# Mutations in a minibinder against a bacterial 6-carboxy-5,6,7,8-tetrahydropterin synthase

The target is 6-carboxy-5,6,7,8-tetrahydropterin synthase from Bacteria: MAPRTVHVVREMSFSAARSLPHVWGGRTGPHPYRVALTVAGEPDEKGIVVDWGVLDRLAAPVLGQLDGGDLVELLGTPSAEVIALWLVDQLEPVVPGLVSVQVWETDRASAVADVR

The starting binder is a 68-residue minibinder: QRIYLDDGDDFEVTEYKESSLVPKIYAKNKDGKEYLVVVAKEDEDKDGAPALMRSRDGSELRWVRLRN

Predicted complex (target, then binder):
């Protein structure tokens, strides 16, 4: 039987604030940000594409750059699209098989950035 | 307290913060420029530890290896 590629999805989160550029010292948050990584691969003999703990550890330094920080200072315009693009660019070199990063704007609206 | 990169650069640690996600290291270079260093916990090996280093203004962002 031919090998099959499966996409697996792991949700993660970070918390960050936004400075208010019109008000010195002003900021909102911290606000939780919901994120999902999609990784492609063939299931191994145990039916596993990627160990979730390994994936969490690989992603943590990248999420840690945002977590506890100010997204306006780091990204300028921290829309879900901009956050997803930043994350996918930083994660691709360290997460084998990464396909995309998804970031939620609201419970029902999100942006997905694909690996280049 | 100081951290050393495998390229020979070194930085003065100004603050260390624990977090639920990863520990964060704040540091300065010899010129006083500020950085945030986030180390991949438990990925340290005989060649040091991988870490993501960002300048405060965001103009520098790169993966580095910290020496033991």
């Amino acid at each position: 039987m031919a090998p099959r590629t499966v996409h697996v999805v792991r949700e993660m989160s970070f918390s960050a604030a936004r400075s208010l550029p019109h008000v010195w010292g002003g900021r909102t948050g911290p606000h939780p940000y919901r994120v999902a990584l999609t990784v492609a691969g063939e299931p191994d003999e145990k039916g596993i594409v990627v160990d979730w703990g390994v994936l969490d550890r690989l992603a943590a330094p990248v999420l840690g750059q945002l977590d506890g920080g100010d997204l306006v200072e780091l990204l300028g315009t921290p829309s879900a699209e901009v956050i997803a693009l930043w994350l996918v660019d930083q994660l691709e070199p360290v997460v084998p098989g990464l396909v995309s990063v998804q970031v939620w704007e609201t419970d029902r609206a999100s942006a997905v950035a694909d690996v280049r | 307290q100081r951290i050393y990169l495998d390229d020979g650069d070194d930085f003065e640690v100004t603050e260390y913060k624990e977090s639920s996600l990863v520990p964060k290291i704040y540091a300065k270079n010899k010129d006083g420029k500020e950085y945030l260093v986030v180390v991949a916990k438990e990925d340290e090996d005989k060649d040091g530890a991988p870490a993501l280093m960002r300048s405060r203004d965001g103009s520098e962002l790169r993966w580095v290896r910290l020496r033991n």

Every structure and binding outcome described here was computed by a structure prediction model; none was measured in the laboratory.

1. Introduced into the binder, K24->H gave an affinity that was predicted to be much improved. Residue 24 sits on the binder's third strand. The lysine had hydrogen-bonded to the backbone of the target's D67; the histidine bonded instead to the backbone of G64 and rested against that residue. Elsewhere, the binder's L36 gained a backbone hydrogen bond to Q65, V38 reached Q65 and E42 met R57, while L21 lost L63 and D67. A shorter basic side chain may simply have suited this spot better. H24 was carried forward.

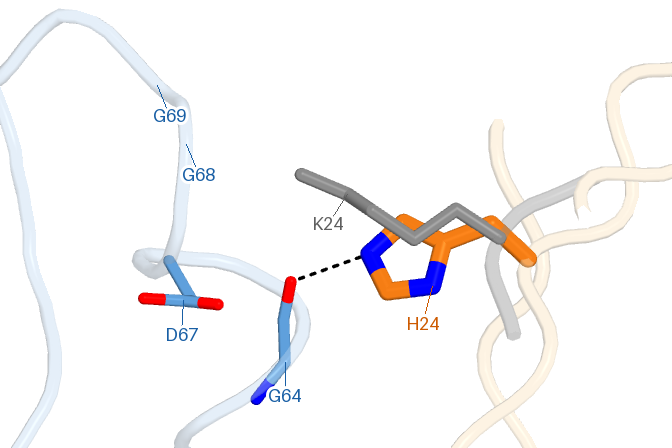
Close-up of K24->H, with the old side chain in gray, the new one in orange and the target's G64, D67, G68 and G69 in blue. The close-ups each come from a single predicted structure, whose polar contacts are dashed; the text counts only contacts that most of the models share.

2. Carrying L36->P, the binder was predicted to bind far worse than the best design so far. L36, on the fourth strand, lay against the target's Q65 and held it with a backbone hydrogen bond. With proline there, the model could not settle on a reliable placement, so no new contacts can be described. Proline generally fits poorly within a strand, which probably accounts for the loss. L36 was kept.

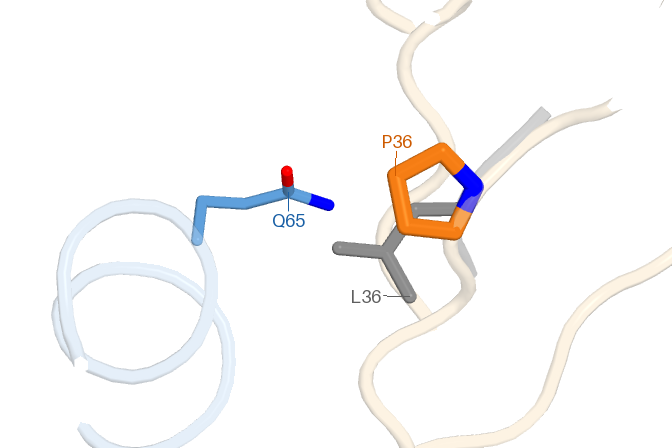
Close-up of L36->P, the variant laid onto the earlier design's pose, with the target's Q65.

3. Following H24->Y, the binder–target complex showed strongly impaired binding in the prediction. H24 had been touching the target's G64 and hydrogen-bonding to its backbone. The tyrosine variant had no dependable predicted pose, so the fate of that bond is unknown. Tyrosine can also form hydrogen bonds, but it is larger and is not basic, and either difference may have mattered. H24 stayed.

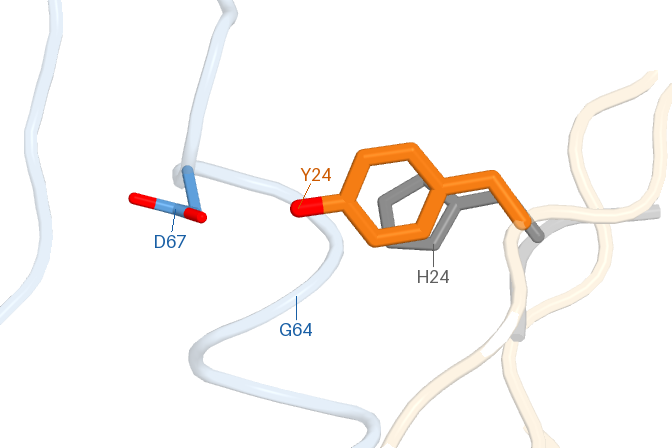
Close-up of H24->Y, the variant laid onto the earlier design's pose, with the target's G64 and D67.

4. According to the prediction, the pair H24->F and A40->Y made the binder much worse at holding the target. H24 still supplied the bond to the backbone of G64, while A40, on the fourth strand, made only slight contact with the target's R57 and P61. The model placed neither new side chain reliably. Phenylalanine cannot replace histidine's side-chain hydrogen bond, which may have contributed, but the two mutations came together and their effects cannot be separated. Neither was kept.

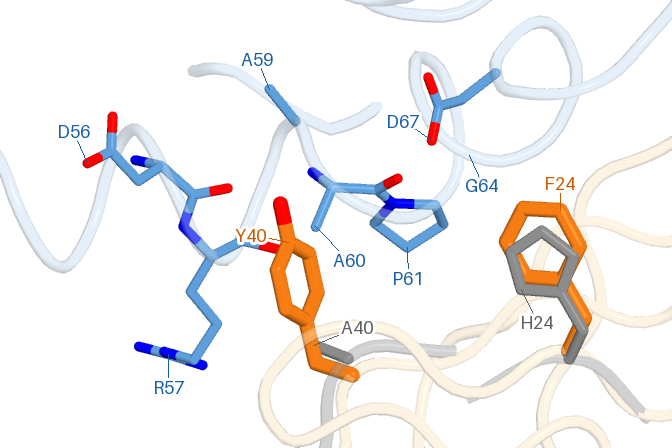
Close-up of H24->F and A40->Y, the variant laid onto the earlier design's pose, with the target's D56, R57, A59, A60, P61, G64 and D67.

5. Introduced into the binder together, L21->F and P23->N gave an affinity that was predicted to be improved. Residue 21 lies in a loop leading into the third strand, and residue 23 is on that strand. Neither original side chain had a lasting contact with the target. F21 now brushed A60, N23 still met nothing steadily, and H24 no longer rested against G64. These contacts do not explain the gain, and the pair leaves open which mutation mattered. Both were carried forward.

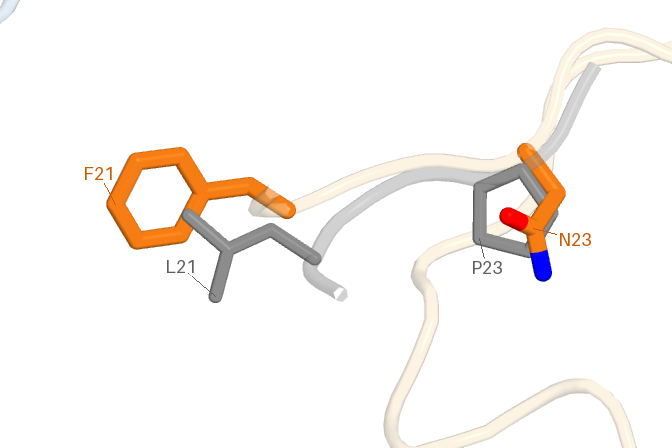
Close-up of L21->F and P23->N, where no target residue is close enough to be drawn.

6. Carrying V38->F and W63->Y, the binder was predicted to bind far worse than the best design so far. V38, on the fourth strand, touched the target's P61, G64 and Q65. W63, on the sixth, lay against P61, V62 and V94 and hydrogen-bonded to the backbone of Q90. The model found no trustworthy pose for the double variant. One position gained bulk and the other lost some, so either could have upset the fit. Both original residues stayed.

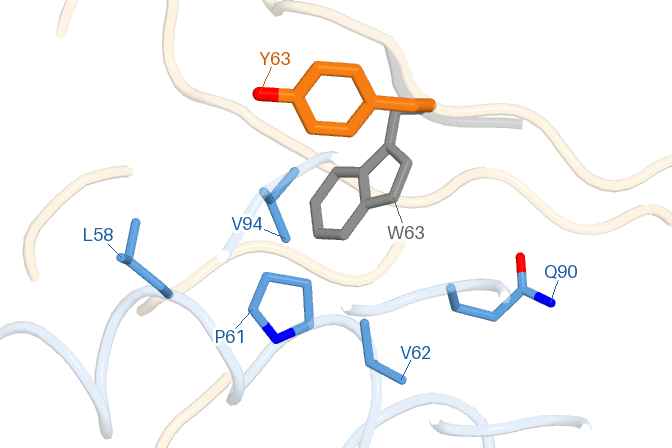
Close-up of W63->Y, the variant laid onto the earlier design's pose, with the target's L58, P61, V62, Q90 and V94.

7. Following W63->R, the binder–target complex showed strongly impaired binding in the prediction. This candidate tested position 63 alone. The tryptophan had covered P61, V62 and V94, a largely nonpolar patch of the target, and had bonded to the backbone of Q90. Arginine left the model without a confident arrangement. A charged side chain is probably a poor substitute for a broad aromatic one against such a surface. W63 was kept.

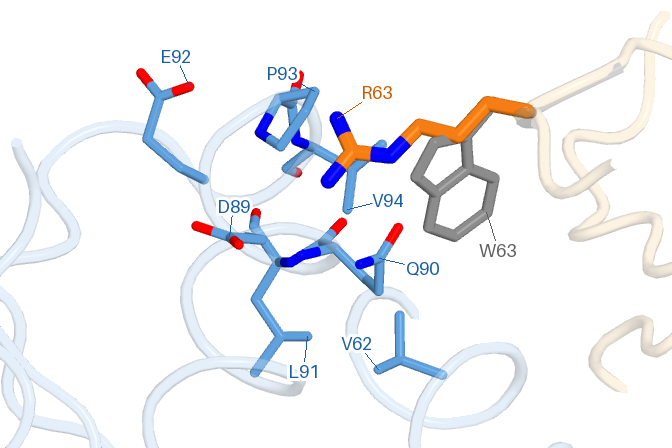
Close-up of W63->R, the variant laid onto the earlier design's pose, with the target's V62, D89, Q90, L91, E92, P93 and V94.

8. According to the prediction, L61->F made the binder much worse at holding the target. L61, on the sixth strand, sat against the target's W86 and Q90. The phenylalanine kept both and added Q65, yet L36 lost its backbone hydrogen bond and its packing at that same Q65, and L52 lost Q90. The larger ring may have crowded its neighbors, so its own extra contact did not pay. L61 was retained.

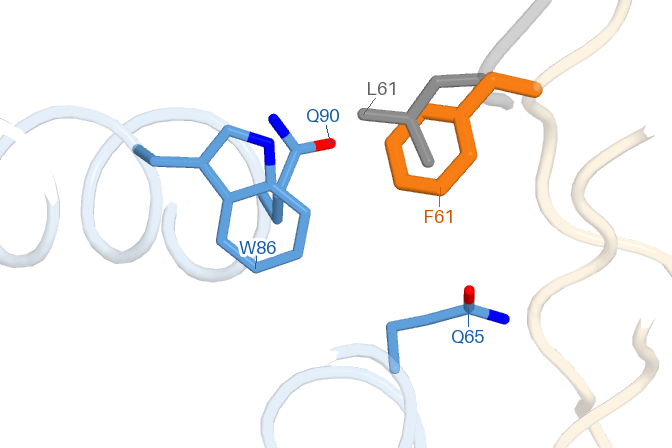
Close-up of L61->F, with the target's Q65, W86 and Q90.

9. Introduced into the binder, M53->K gave an affinity that was predicted to be severely compromised. Residue 53, on the fifth strand, only grazed the target's Q65, and the lysine did the same. The differences lay elsewhere: the binder shifted on the target, L36 lost its packing against Q65, and both L52 and L61 lost Q90. The contacts of residue 53 itself do not explain the drop, though placing a charge where a nonpolar side chain had been may have prompted the shift. M53 stayed.

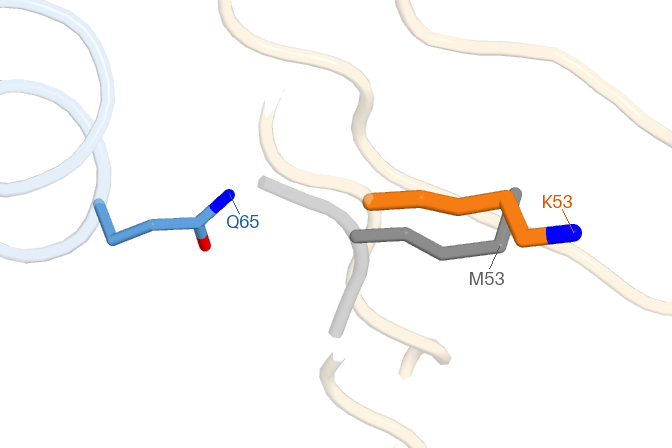
Close-up of M53->K, with the target's Q65.

10. Carrying R54->I, the binder was predicted to bind far worse than the best design so far. R54, on the fifth strand, hydrogen-bonded to the target's Q65 and lay along L74. The isoleucine variant had no pose the model could support. Isoleucine could still offer a nonpolar surface to L74, but its side chain cannot hydrogen-bond to Q65, and that is the likeliest cost. R54 was kept.

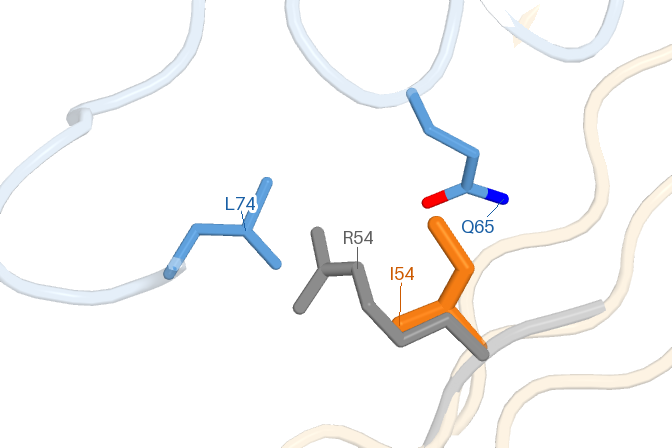
Close-up of R54->I, the variant laid onto the earlier design's pose, with the target's Q65 and L74.

11. Following H24->K, the binder–target complex showed improved binding in the prediction. This restored the original lysine, now alongside F21 and N23. Its side chain hydrogen-bonded to the backbone of D67, where the histidine had bonded to that of G64. Lysine's positive charge may be welcome near the acidic D67. Because histidine had been favored before residues 21 and 23 changed, the better choice here seems to depend on the neighbors. K24 was carried forward.

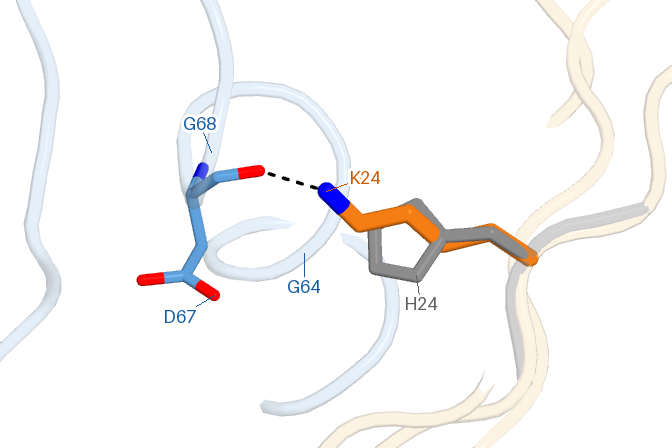
Close-up of H24->K, with the target's G64, D67 and G68.

12. According to the prediction, L36->F made the binder no better or worse at holding the target. The phenylalanine kept both the packing against Q65 and the backbone hydrogen bond to it. K24 gained a salt bridge with D67, while F21, which in the best design so far touched L63, G64 and D67, lost all three. These gains and losses may roughly have offset one another. The best design so far kept L36.

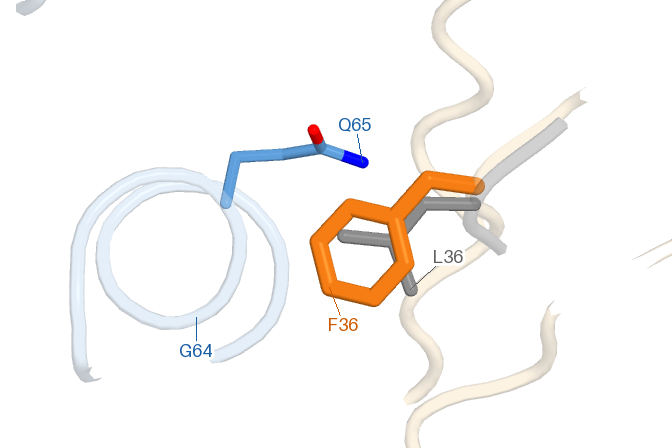
Close-up of L36->F, with the target's G64 and Q65.

13. Introduced into the binder, L36->M gave an affinity that was predicted to be conserved. Methionine still lay against the target's Q65, but the backbone hydrogen bond at this position was gone. Leucine and methionine are both nonpolar and similar in size, which may be why the swap was tolerated. It also suggests that this one backbone bond is not decisive. L36 remained.

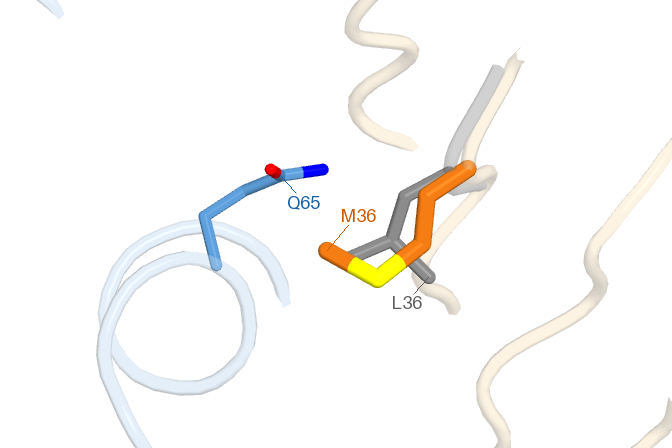
Close-up of L36->M, with the target's Q65.

14. Carrying S19->Y and F21->R, the binder was predicted to bind about as well as the best design so far. S19, in the loop, had lightly touched D67, and Y19 had no lasting contact. F21 had covered A60, L63, G64 and D67; R21 gave that up for a salt bridge with the target's D56. K24 added a bond to the backbone of G64, and V22 lost its contact there. The new charge pairing may have made up for the lost packing, though the paired mutations cannot be judged singly. Neither was adopted.

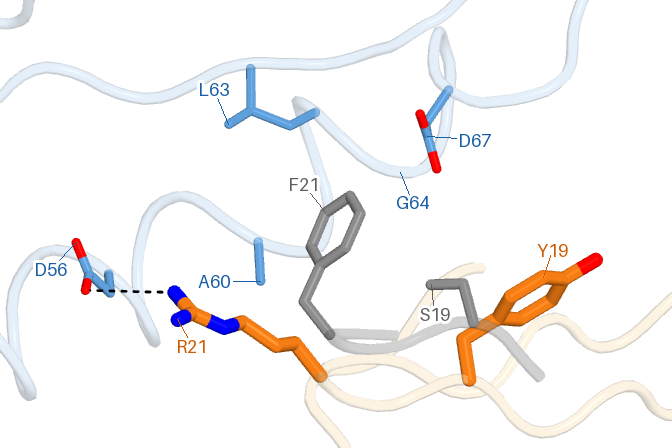
Close-up of S19->Y and F21->R, with the target's D56, A60, L63, G64 and D67.

15. Following L36->F and D43->N, the binder–target complex showed impaired binding in the prediction. F36 behaved as it had alone, keeping Q65, with K24 again bridging to D67 and F21 again losing L63, G64 and D67. D43, in a loop, had formed a salt bridge with the target's R57, and N43 made only faint contact. Since L36->F alone had cost nothing clear, the loss points to D43->N, probably because asparagine carries no charge to pair with arginine. L36 and D43 stayed.

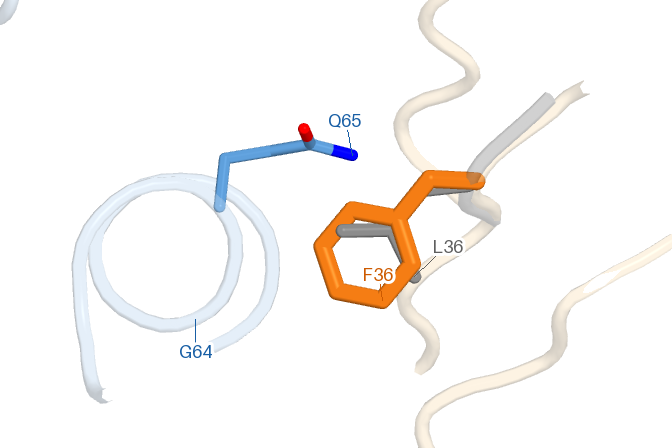
Close-up of L36->F from the candidate that also carried D43->N, with the target's G64 and Q65.

16. According to the prediction, V22->A made the binder no better or worse at holding the target. V22, on the third strand, touched A60 and G64. The smaller alanine kept only a light contact with A60. This small nonpolar contact therefore seems to contribute little by itself. V22 was retained.

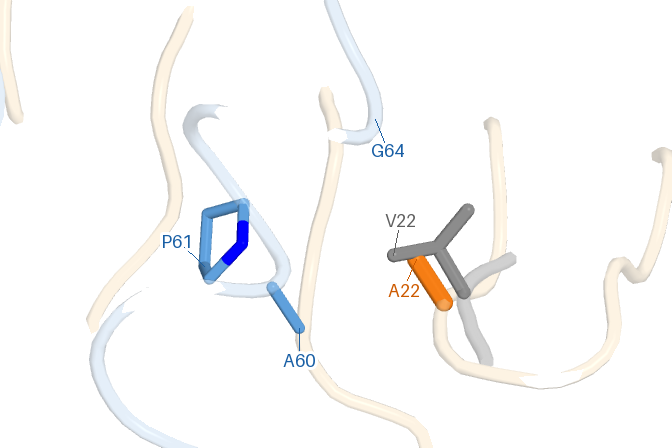
Close-up of V22->A, with the target's A60, P61 and G64.

17. Introduced into the binder, V38->N gave an affinity that was predicted to be essentially unchanged. Valine had touched P61, G64 and Q65; asparagine stayed against P61 and Q65 and hydrogen-bonded to the backbones of P61 and G64. Nearby, V22 lost G64 and D43 lost its packing against R57, while F21, R54 and W63 gained contacts with F14, Q65 and P93. The new polar bonds may have balanced the lost packing. V38 stayed.

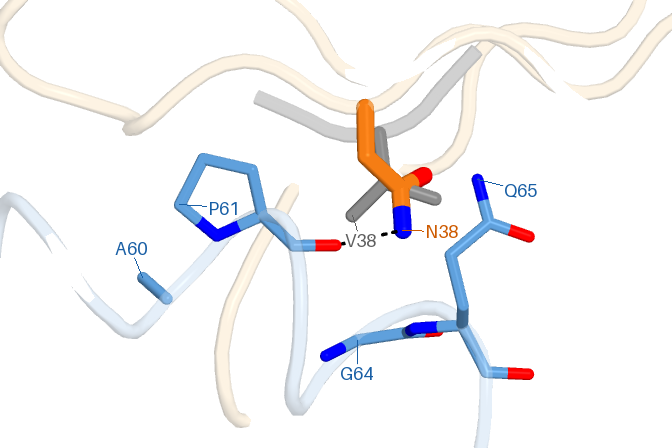
Close-up of V38->N, with the target's A60, P61, G64 and Q65.

The best design overall was the one reached with H24->K. It differs from the starting binder only by L21->F and P23->N, since position 24 returned to lysine, and it is predicted to bind far better than the start: QRIYLDDGDDFEVTEYKESSFVNKIYAKNKDGKEYLVVVAKEDEDKDGAPALMRSRDGSELRWVRLRN

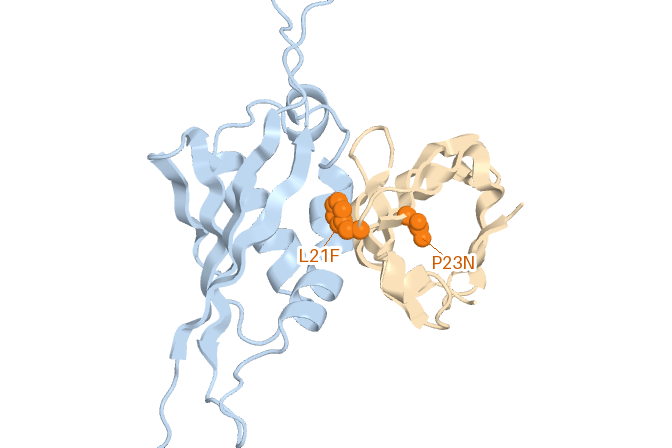
The whole final complex, with the target in pale blue, the binder in pale orange and the side chains that differ from the start as orange spheres.

What this target wants from a binder, as far as the predictions go, is a nonpolar core with well-placed polar and charged contacts around it. W63 covers P61, V62 and V94, and the predictions favor keeping it: arginine failed there alone, and tyrosine failed alongside V38->F. L61 should stay leucine, since phenylalanine gained a contact but lost ground. L52, which was never varied, touches P61, V62, Q65 and Q90. Position 36 accepts leucine, methionine or phenylalanine, but not proline.

Among the polar positions, R54 appears to need a side chain that can bond to Q65, and D43 a negative charge facing R57. E42 also pairs with R57, while K46 places a like charge near it, a possible weakness that was not tested. Position 24 favors a basic residue, lysine or histidine depending on its neighbors; tyrosine failed there, as did phenylalanine in a pair.

Other positions are more forgiving. Position 22 tolerates valine or alanine, and 38 tolerates valine or asparagine. Position 21 can use phenylalanine's packing or, with S19->Y, arginine's charge, though its share of the gain made with P23->N remains unresolved. The predictions advise against lysine at 53, even though that residue hardly meets the target.